The target is YihA from Enterobacteriaceae.

Target sequence: MRQVYGPVMQSEYWQRQKTLLTEREVSFMKGLFRIVDMKRWYLCPQVRVADIVQLNGNIRPRSRQWWQLFRMVSQWHVDVVIVERRSFSIVAAVELDDASHLRPERRRRDILLEEVLRQAGIPLLRSHDARKLLQMTGEWLNTTGADQQSPEHRS

Starting minibinder sequence: SSEEIKEVKRQMAEVMQRVLDVLEEMVDEEESGTSNEEEDERYFDEIQRLLKELRQLEAKLAALEAQ

Modelled complex:
């Protein structure tokens, strides 16, 4: 079978991914759906770090360092961001690790990601053990939910 | 004071820049094929030292801003 018509004639370059997430990530998300109070919390998969943090006035906009930091967070994603449904407040980030996090380039990303989220005050829940991470996330949300829940004014 | 706060912020930016520079050195050696596990661990140790310094400066800044 000969190649049909070169680049111009081969105009269908895009195809659908089979799933939004890897098989392991899908299983983890289904686990979260079972344990998380979805009436209170949104679970947002594959969120860009640039969408949950911003550089502040301690760094001059458009400076060299500003662009280095901005470029980094624009290319990174976290597996899940937990958002409070009423306010759309960013509550926590969740990262399910795998063997790829042992590679030097991922380890560099992980170190910086942890520091970026720490500075921004966004809790990062992470583990390579999916069951442990589900339990940690559920327990954390139960505690946070109890502290933050206010149907009306508190006293 | 305002000048002490500015100096601490400058130091924090310098430490963060050093972290970025170490990371770029690691990438450069990796791309040139000269990296190895022992050297990578020394780079990571340096990054951890710099991040510890950053946390100390952050605590100093918080104390100054509380005055």
């Amino acid at each position: 079978m000969r190649q049909v018509y070169g680049p111009v004639m081969q105009s269908e370059y895009w195809q659908r991914q089979k799933t939004l997430l890897t098989e392991r990530e899908v299983s983890f998300m289904k686990g979260l759906f079972r344990i998380v109070d979805m009436k209170r919390w949104y679970l947002c998969p594959q969120v860009r770090v640039a969408d949950i943090v911003q550089l502040n006035g301690n760094i001059r906009p458009r400076s060299r360092q500003w662009w280095q930091l901005f470029r980094m967070v624009s290319q990174w994603h976290v597996d899940v961001v937990i958002v409070e449904r009423r306010s759309f407040s960013i509550v926590a980030a969740v990262e399910l690790d795998d063997a790829s996090h042992l590679r030097p380039e991922r380890r560099r990303r992980d170190i910086l990601l942890e520091e970026v989220l720490r500075q921004a005050g966004i809790p990062l829940l992470r583990s390579h053990d999916a069951r442990k991470l589900l339990q940690m996330t559920g327990e954390w949300l139960n505690t946070t939910g109890a502290d933050q829940q206010s149907p009306e004014h508190r006293s | 004071s305002s000048e002490e706060i500015k100096e601490v912020k400058r130091q924090m930016a310098e430490v963060m820049q050093r972290v970025l520079d170490v990371l770029e050195e690691m990438v450069d050696e990796e791309e040139s094929g000269t990296s190895n596990e022992e050297e990578d661990e020394r780079y990571f140790d340096e990054i951890q030292r710099l991040l510890k310094e950053l946390r100390q400066l952050e605590a100093k800044l918080a104390a100054l801003e509380a005055q």

All structures and binding effects described here are computed predictions, not measurements.

Step 1 applies E41D to the starting design, the initial incumbent. Glu41, in the binder's second helix, forms a salt bridge with target Arg107. Our model estimates that the mutation greatly diminishes binding, and the incumbent stays. The variant has no reliable docked arrangement. Aspartate keeps the charge but is one methylene shorter, which suggests that reach matters in pairing with this arginine.

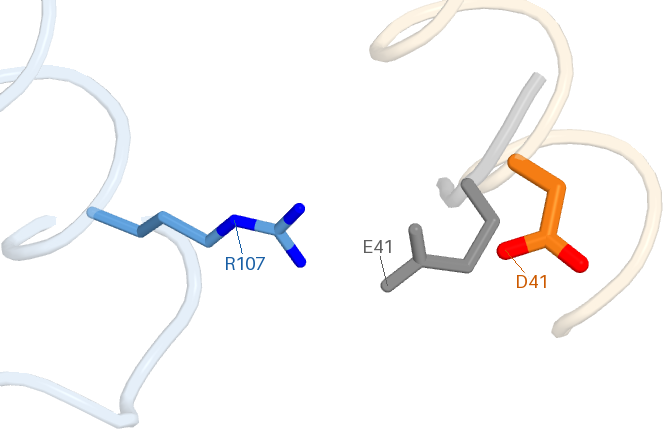
E41D laid onto the incumbent's pose near target Arg107, with the old side chain gray, the new one orange and target residues blue. The close-ups each come from a single predicted structure, whose polar contacts are dashed; the description keeps to bonds found in a majority of the models.

Step 2 tests V19F in the first helix, where Val19 only grazes target Leu112. The variant is predicted to engage the target about as strongly as the incumbent does, and is not adopted. Phe19 packs against target Ile111 and Leu112. Binder Glu24 gains salt bridges with target Arg64 and Arg71, while binder Ala13 loses its backbone hydrogen bond to target Gln65. The hydrophobic patch seems to accommodate a ring here without net benefit.

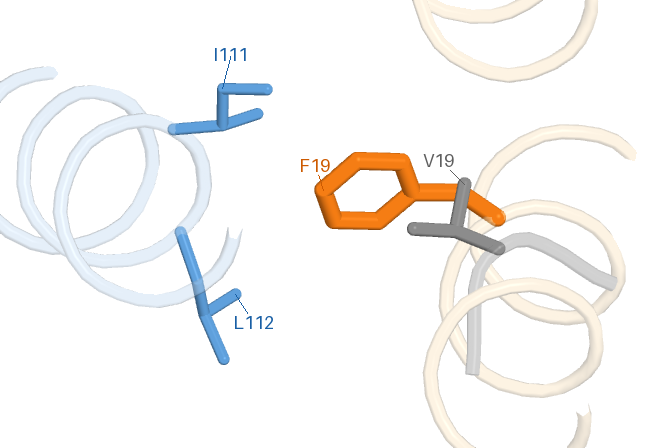
V19F beside target Ile111 and Leu112.

Step 3, E58A, removes a second-helix carboxylate that pairs with target Arg118. Predicted affinity is essentially unchanged, so the incumbent stands. Ala58 hardly reaches Arg118, and binder Glu24 loses its hydrogen bond to target Gln68. The salt bridge appears dispensable, perhaps because water competes well for ion pairs at the edge of an interface.

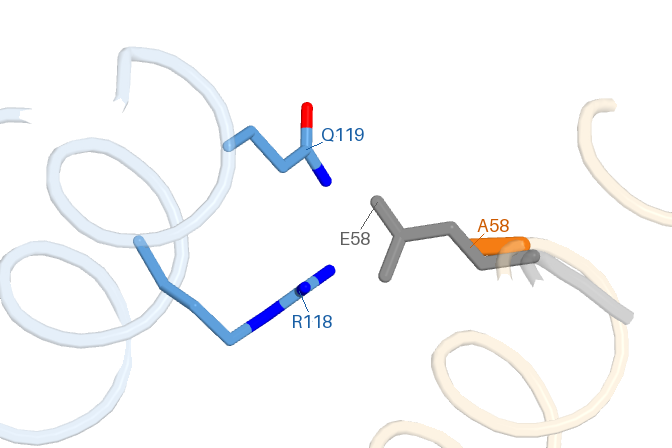
E58A with target Arg118 and Gln119.

Step 4 makes R55N one turn earlier in that helix. Arg55 forms a salt bridge with target Glu115 and packs against target Arg118, despite their like charges. The model estimates a large loss of binding, and the mutation is discarded. No dependable pose emerges. Short, neutral asparagine probably replaces neither the charge pairing nor the packing of the long arginine side chain.

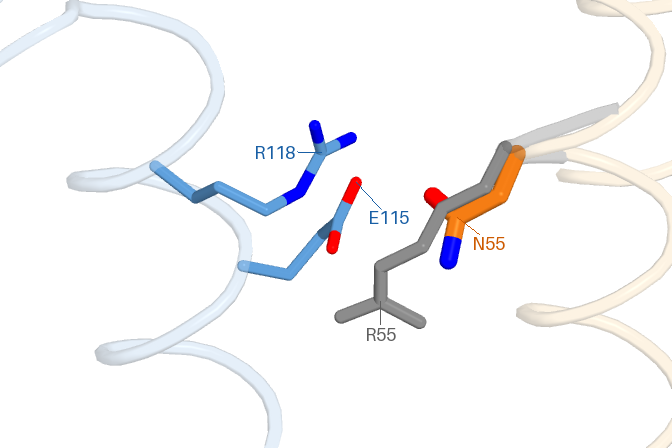
R55N superimposed on the incumbent's pose, with target Glu115 and Arg118.

Step 5 introduces Q48M at a second-helix residue in marginal contact with target Ile111. This variant is expected to engage the target far less strongly than the incumbent does, and is dropped. The model cannot place it with confidence. Methionine might seem a natural partner for isoleucine, and the slight original contact does not explain the loss, although the position may prefer a polar side chain.

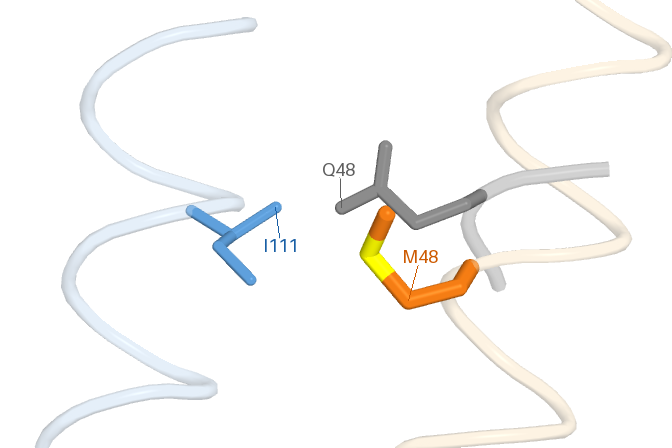
Q48M next to target Ile111.

Step 6 combines A13D/E41D. In the first helix, Ala13 has a backbone hydrogen bond to target Gln65, and in the second, Glu41 pairs with target Arg107. Computed affinity is sharply reduced, and neither mutation is kept. The complex again has no trustworthy pose. Because E41D alone produces a large drop, the result says little about aspartate at position 13.

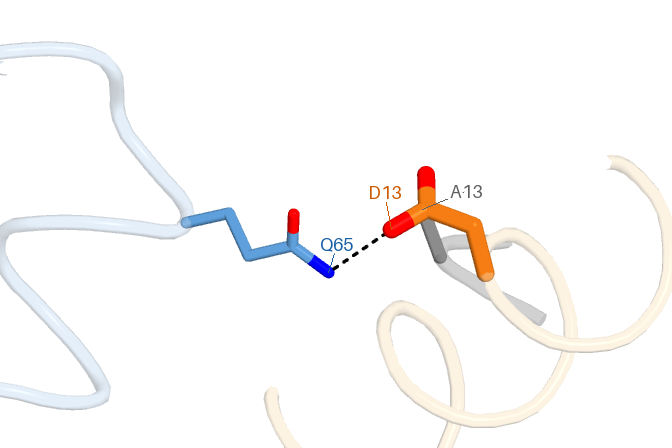
A13D near target Gln65.

Step 7 tests E24T in the first helix, where Glu24 hydrogen-bonds to target Gln68. Our model estimates that this diminishes binding, and the incumbent remains. The variant's placement is uncertain. Threonine is short, uncharged and less favorable in a helix, so it may both fall short of the target's polar side chains and weaken the local structure.

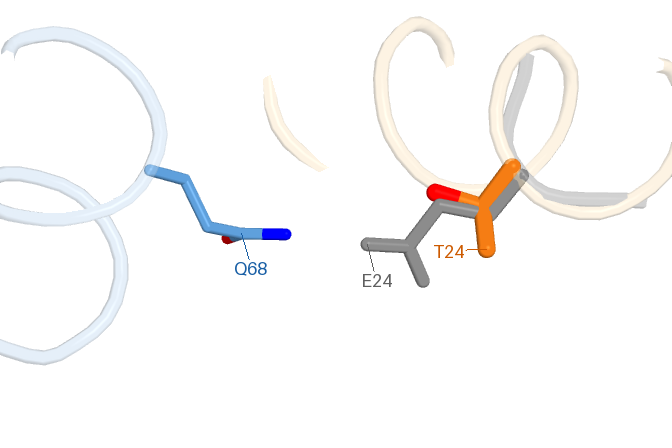
E24T placed on the incumbent's pose beside target Gln68.

Step 8 joins Q17L/E41W. The first-helix Gln17 hydrogen-bonds to target Gln68, and Glu41 supplies the salt bridge to target Arg107. The variant is predicted to engage the target much more weakly than the incumbent does, and is set aside. It has no convincing binding mode. Both mutations put hydrophobic side chains opposite polar partners, a plausible cause, but their effects cannot be separated.

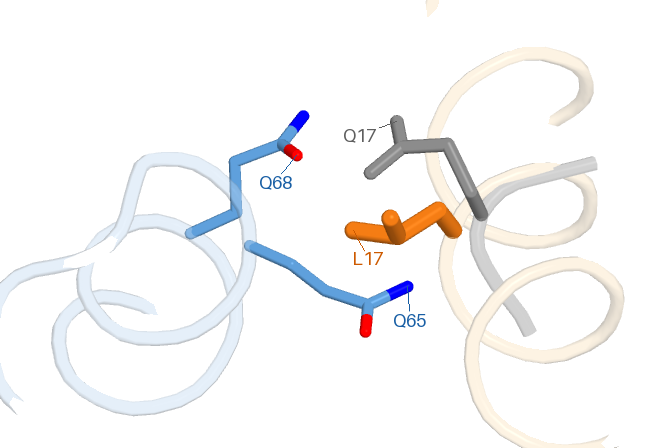
Q17L overlaid on the incumbent's pose, with target Gln65 and Gln68.

Step 9 makes Q17E/E30Y, both in the first helix. Gln17 hydrogen-bonds to target Gln68, while Glu30 pairs with target Arg108 and lies near the like-charged target Glu105. Predicted affinity falls steeply, and the incumbent is retained. No pose is well supported. Tyrosine would relieve the repulsion from Glu105 but give up the salt bridge, and glutamate at position 17 cannot donate a side-chain hydrogen bond as glutamine can. Either change could be responsible.

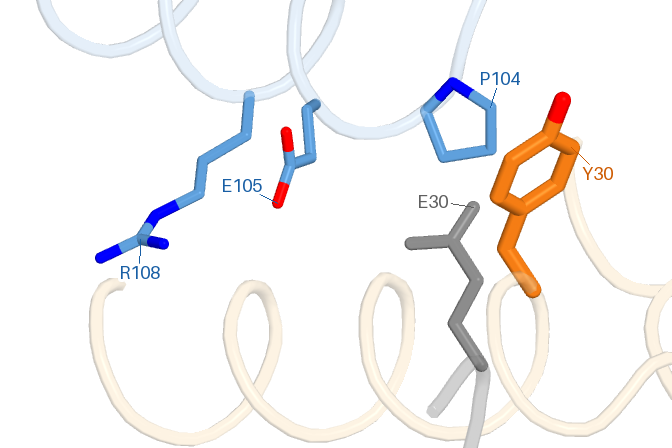
E30Y with target Pro104, Glu105 and Arg108.

Step 10 applies I47W to a second-helix residue that lightly brushes target Ile111. The model estimates that binding is greatly diminished, so Ile47 stays. The variant does not settle into a credible complex. The indole ring may be too large for the available space, disturbing either the approach to the target or the packing between the binder's helices.

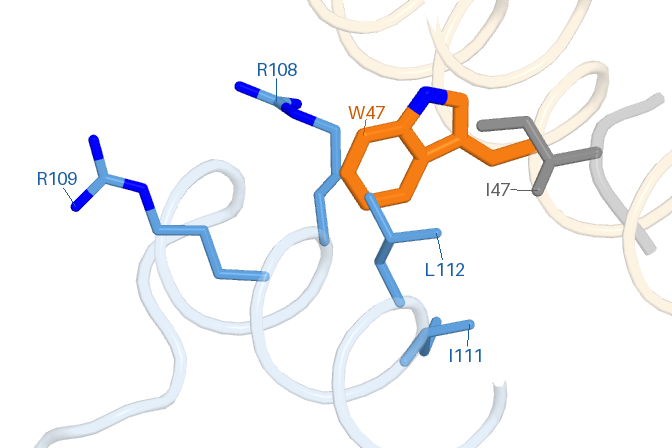
I47W among target Arg108, Arg109, Ile111 and Leu112.

Step 11 returns to binder Gln48, with its slight contact to target Ile111, and makes Q48E. The variant is predicted to engage the target more strongly than the incumbent does, and replaces it. Glu48 itself has no persistent target contact. Elsewhere, binder Leu20 packs against target Leu112, binder Asp21 hydrogen-bonds to target Gln68, and binder Glu24 pairs with target Arg71, while the Ala13 backbone bond is lost. The benefit may be indirect, with added negative charge complementing an arginine-rich surface. That would also fit the result with nonpolar methionine, though it would not account for the size of that loss.

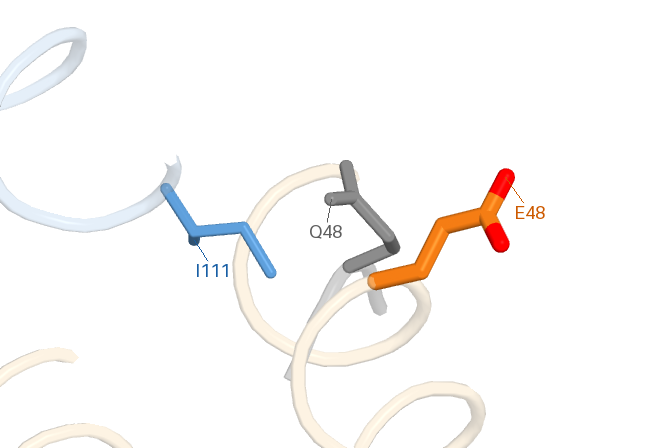
Q48E beside target Ile111.

Step 12 adds L54Y to the Q48E design. Leu54, in the second helix, makes only glancing contact with target Glu115. Computed affinity is improved, and the variant becomes the incumbent. Tyr54 packs against target Gln119, and the binder's Ala13 backbone bond returns. Binder Glu58 no longer lies close to the like-charged Glu115, although the Leu20 and Asp21 contacts gained in the previous step disappear. Tyrosine plausibly suits this polar margin because it offers a longer packing surface with a water-compatible tip.

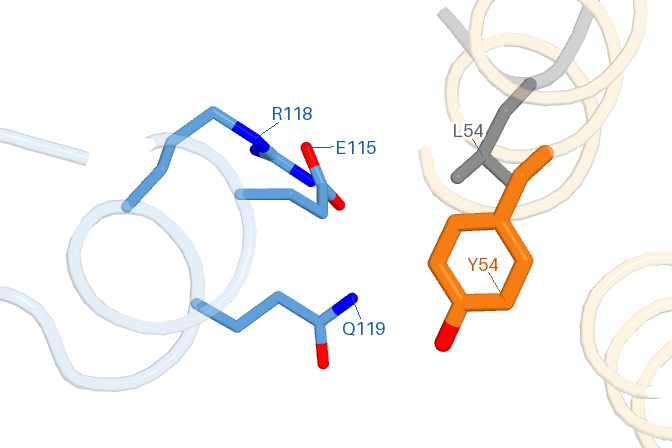
L54Y with target Glu115, Arg118 and Gln119.

Step 13 tests D21L/E41Q. In the current incumbent, the first-helix Asp21 forms a salt bridge with target Arg64, and Glu41 forms one with target Arg107. Our model estimates that the pair strongly diminishes binding, and it is not carried forward. Leu21 has no lasting target contact, Gln41 scarcely meets Arg107, and binder Ala13 and Gln17 lose their hydrogen bonds to target Gln65. Removing acidic partners of the arginines is the likely cause, though the share of each mutation is unknown.

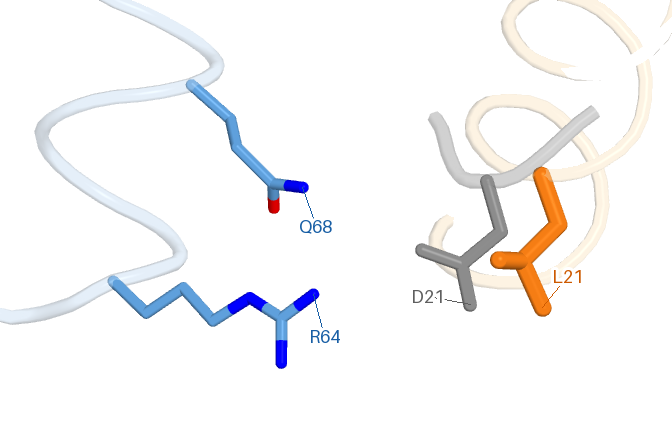
D21L near target Arg64 and Gln68.

Step 14 makes I47L, changing the branching of the binder side chain that skims target Ile111. The variant is expected to engage the target about as strongly as the incumbent does, and the incumbent is kept. Leu47 makes no stable contact with the target. Binder Leu20 and Glu24 gain packing against target Gln65 and Gln68, respectively, while the contacts of binder Ala13 and Tyr54 are lost. Taken with I47W, this suggests that the position tolerates a similar aliphatic residue but not much more bulk.

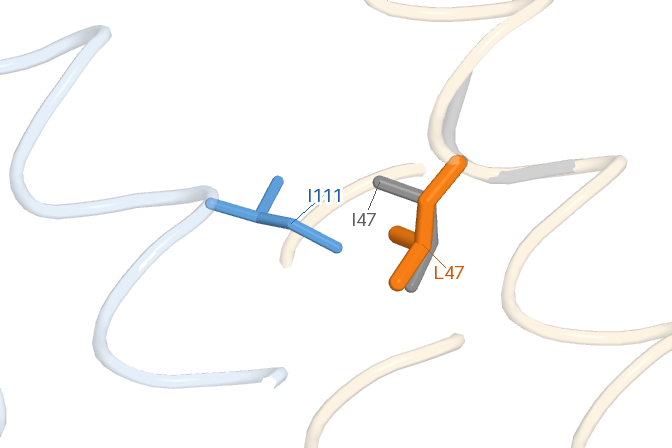
I47L next to target Ile111.

Step 15 introduces F44H in the second helix, where Phe44 packs against target Pro104, Arg107, Arg108 and Ile111. Predicted affinity is greatly reduced, and the mutation is rejected. His44 touches the same residues and even adds a hydrogen bond to the Pro104 backbone. Binder Glu48 gains packing against Ile111, and binder Gln17 loses its bond to target Gln65. The site, lined by proline, isoleucine and the aliphatic stems of the arginines, probably favors a nonpolar occupant, with the new hydrogen bond too weak to repay the desolvation of histidine.

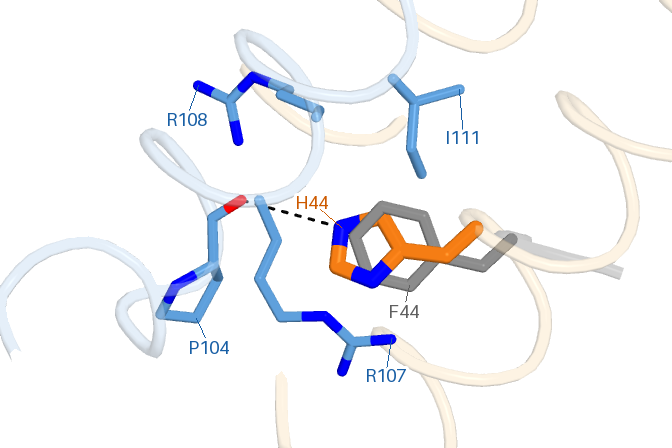
F44H amid target Pro104, Arg107, Arg108 and Ile111.

Step 16 applies E58L, again replacing the binder glutamate that pairs with target Arg118. The model estimates a large decrease in binding, and Glu58 is retained. Leu58 makes little contact with Arg118. Binder Leu51 and Tyr54 lose their packing against target Glu115 and Gln119, and the Ala13 bond goes, while binder Met16, Gln17 and Ile47 make new contacts. Since alanine is tolerated in the starting design, the missing salt bridge is unlikely to be the whole explanation. Leucine may shift this end of the helix, or the position may matter more once Tyr54 is present.

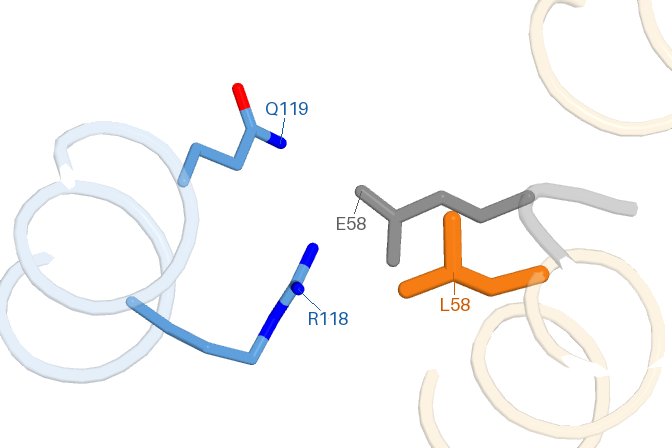
E58L with target Arg118 and Gln119.

Step 17 tests F44D at the binder residue that rests on target Pro104, Arg107, Arg108 and Ile111. The variant is predicted to engage the target far less strongly than the incumbent does, and is discarded. Asp44 still packs against the arginines, and both it and binder Asp40 form salt bridges with Arg108. However, its contacts with Pro104 and Ile111 vanish, as do the hydrogen bonds of binder Ala13 and Gln17. As with histidine, added polar interactions apparently cannot substitute for hydrophobic packing at this site.

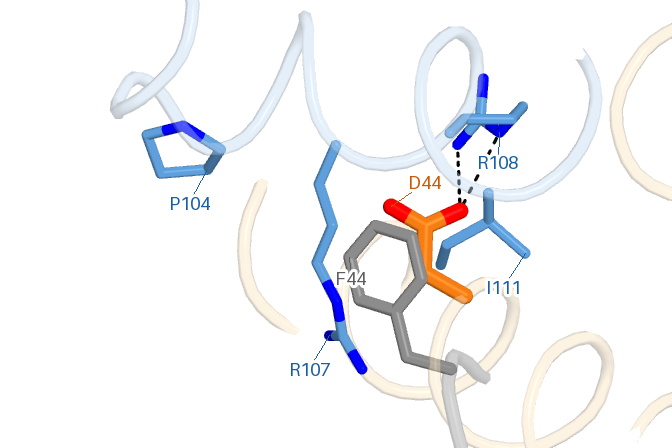
F44D facing target Pro104, Arg107, Arg108 and Ile111.

Step 18 combines F44L/K52A in the second helix. Phe44 occupies the site formed by target Pro104, Arg107, Arg108 and Ile111, whereas Lys52 has no consistent target contact. Computed affinity is greatly improved, and the variant becomes the incumbent. Leu44 keeps the packing partners of phenylalanine, and Ala52 stays clear of the target. In the first helix, Met16 and Leu20 now pack against target Trp66, and Leu20 trades target Gln68 for Gln65, while the Ala13 bond to Gln65 and the Gln17 bond to Gln68 are lost. Leucine may preserve the site's nonpolar character while letting the helices seat differently. Alanine favors helix formation and removes a positive charge from a binder facing several arginines. Neither mutation is tested alone, so the gain belongs to the pair.

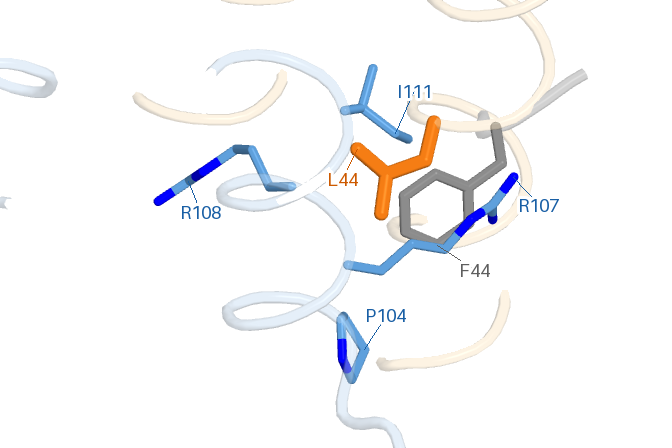
F44L with target Pro104, Arg107, Arg108 and Ile111.

The best design overall carries F44L/Q48E/K52A/L54Y. It is predicted to bind far better than the starting design, and its interface is modelled with confidence.

Final sequence: SSEEIKEVKRQMAEVMQRVLDVLEEMVDEEESGTSNEEEDERYLDEIERLLAEYRQLEAKLAALEAQ

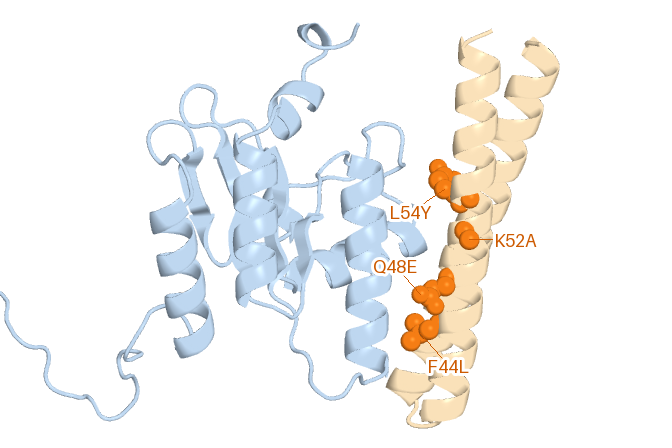
The final complex, with the target pale blue, the binder pale orange and the side chains that differ from the start shown as orange spheres.

The predictions favor a binder that lays nonpolar side chains on the target's helices and surrounds them with acidic partners for its arginines. Position 44 calls for a hydrophobic residue against target Pro104, Arg107, Arg108 and Ile111, leucine in the best design. In the first helix, Met16 and Leu20 cover target Trp66, Leu23 meets target Met72 and Leu112, and Met26 packs against Arg108. In the second, Leu51 rests on target Glu115. Most of these packing positions are untested by mutation, so their roles are inferred from the modelled structure.

Around them, binder Glu41, Asp45 and Glu48 converge on target Arg107 in the final complex, Glu30 pairs with Arg108, and Glu24 pairs with Arg64. Binder Gln17, Asp21 and Glu24 hydrogen-bond to target Gln65. Long, charged side chains are favored at positions 24, 41, 48 and 55, with the basic Arg55 serving target Glu115. Binder Glu58 pairs with target Arg118 but can give way to alanine in the starting design. Tyrosine at position 54 is favored when introduced, although its contact with target Gln119 is not evident in the final complex.

The predictions disfavor histidine or aspartate at position 44, shorter side chains at 24, 41 and 55, tryptophan at 47, methionine at 48 and leucine at 58. An added contact is not enough by itself to raise predicted affinity, and the side chain's size and polarity appear to matter more.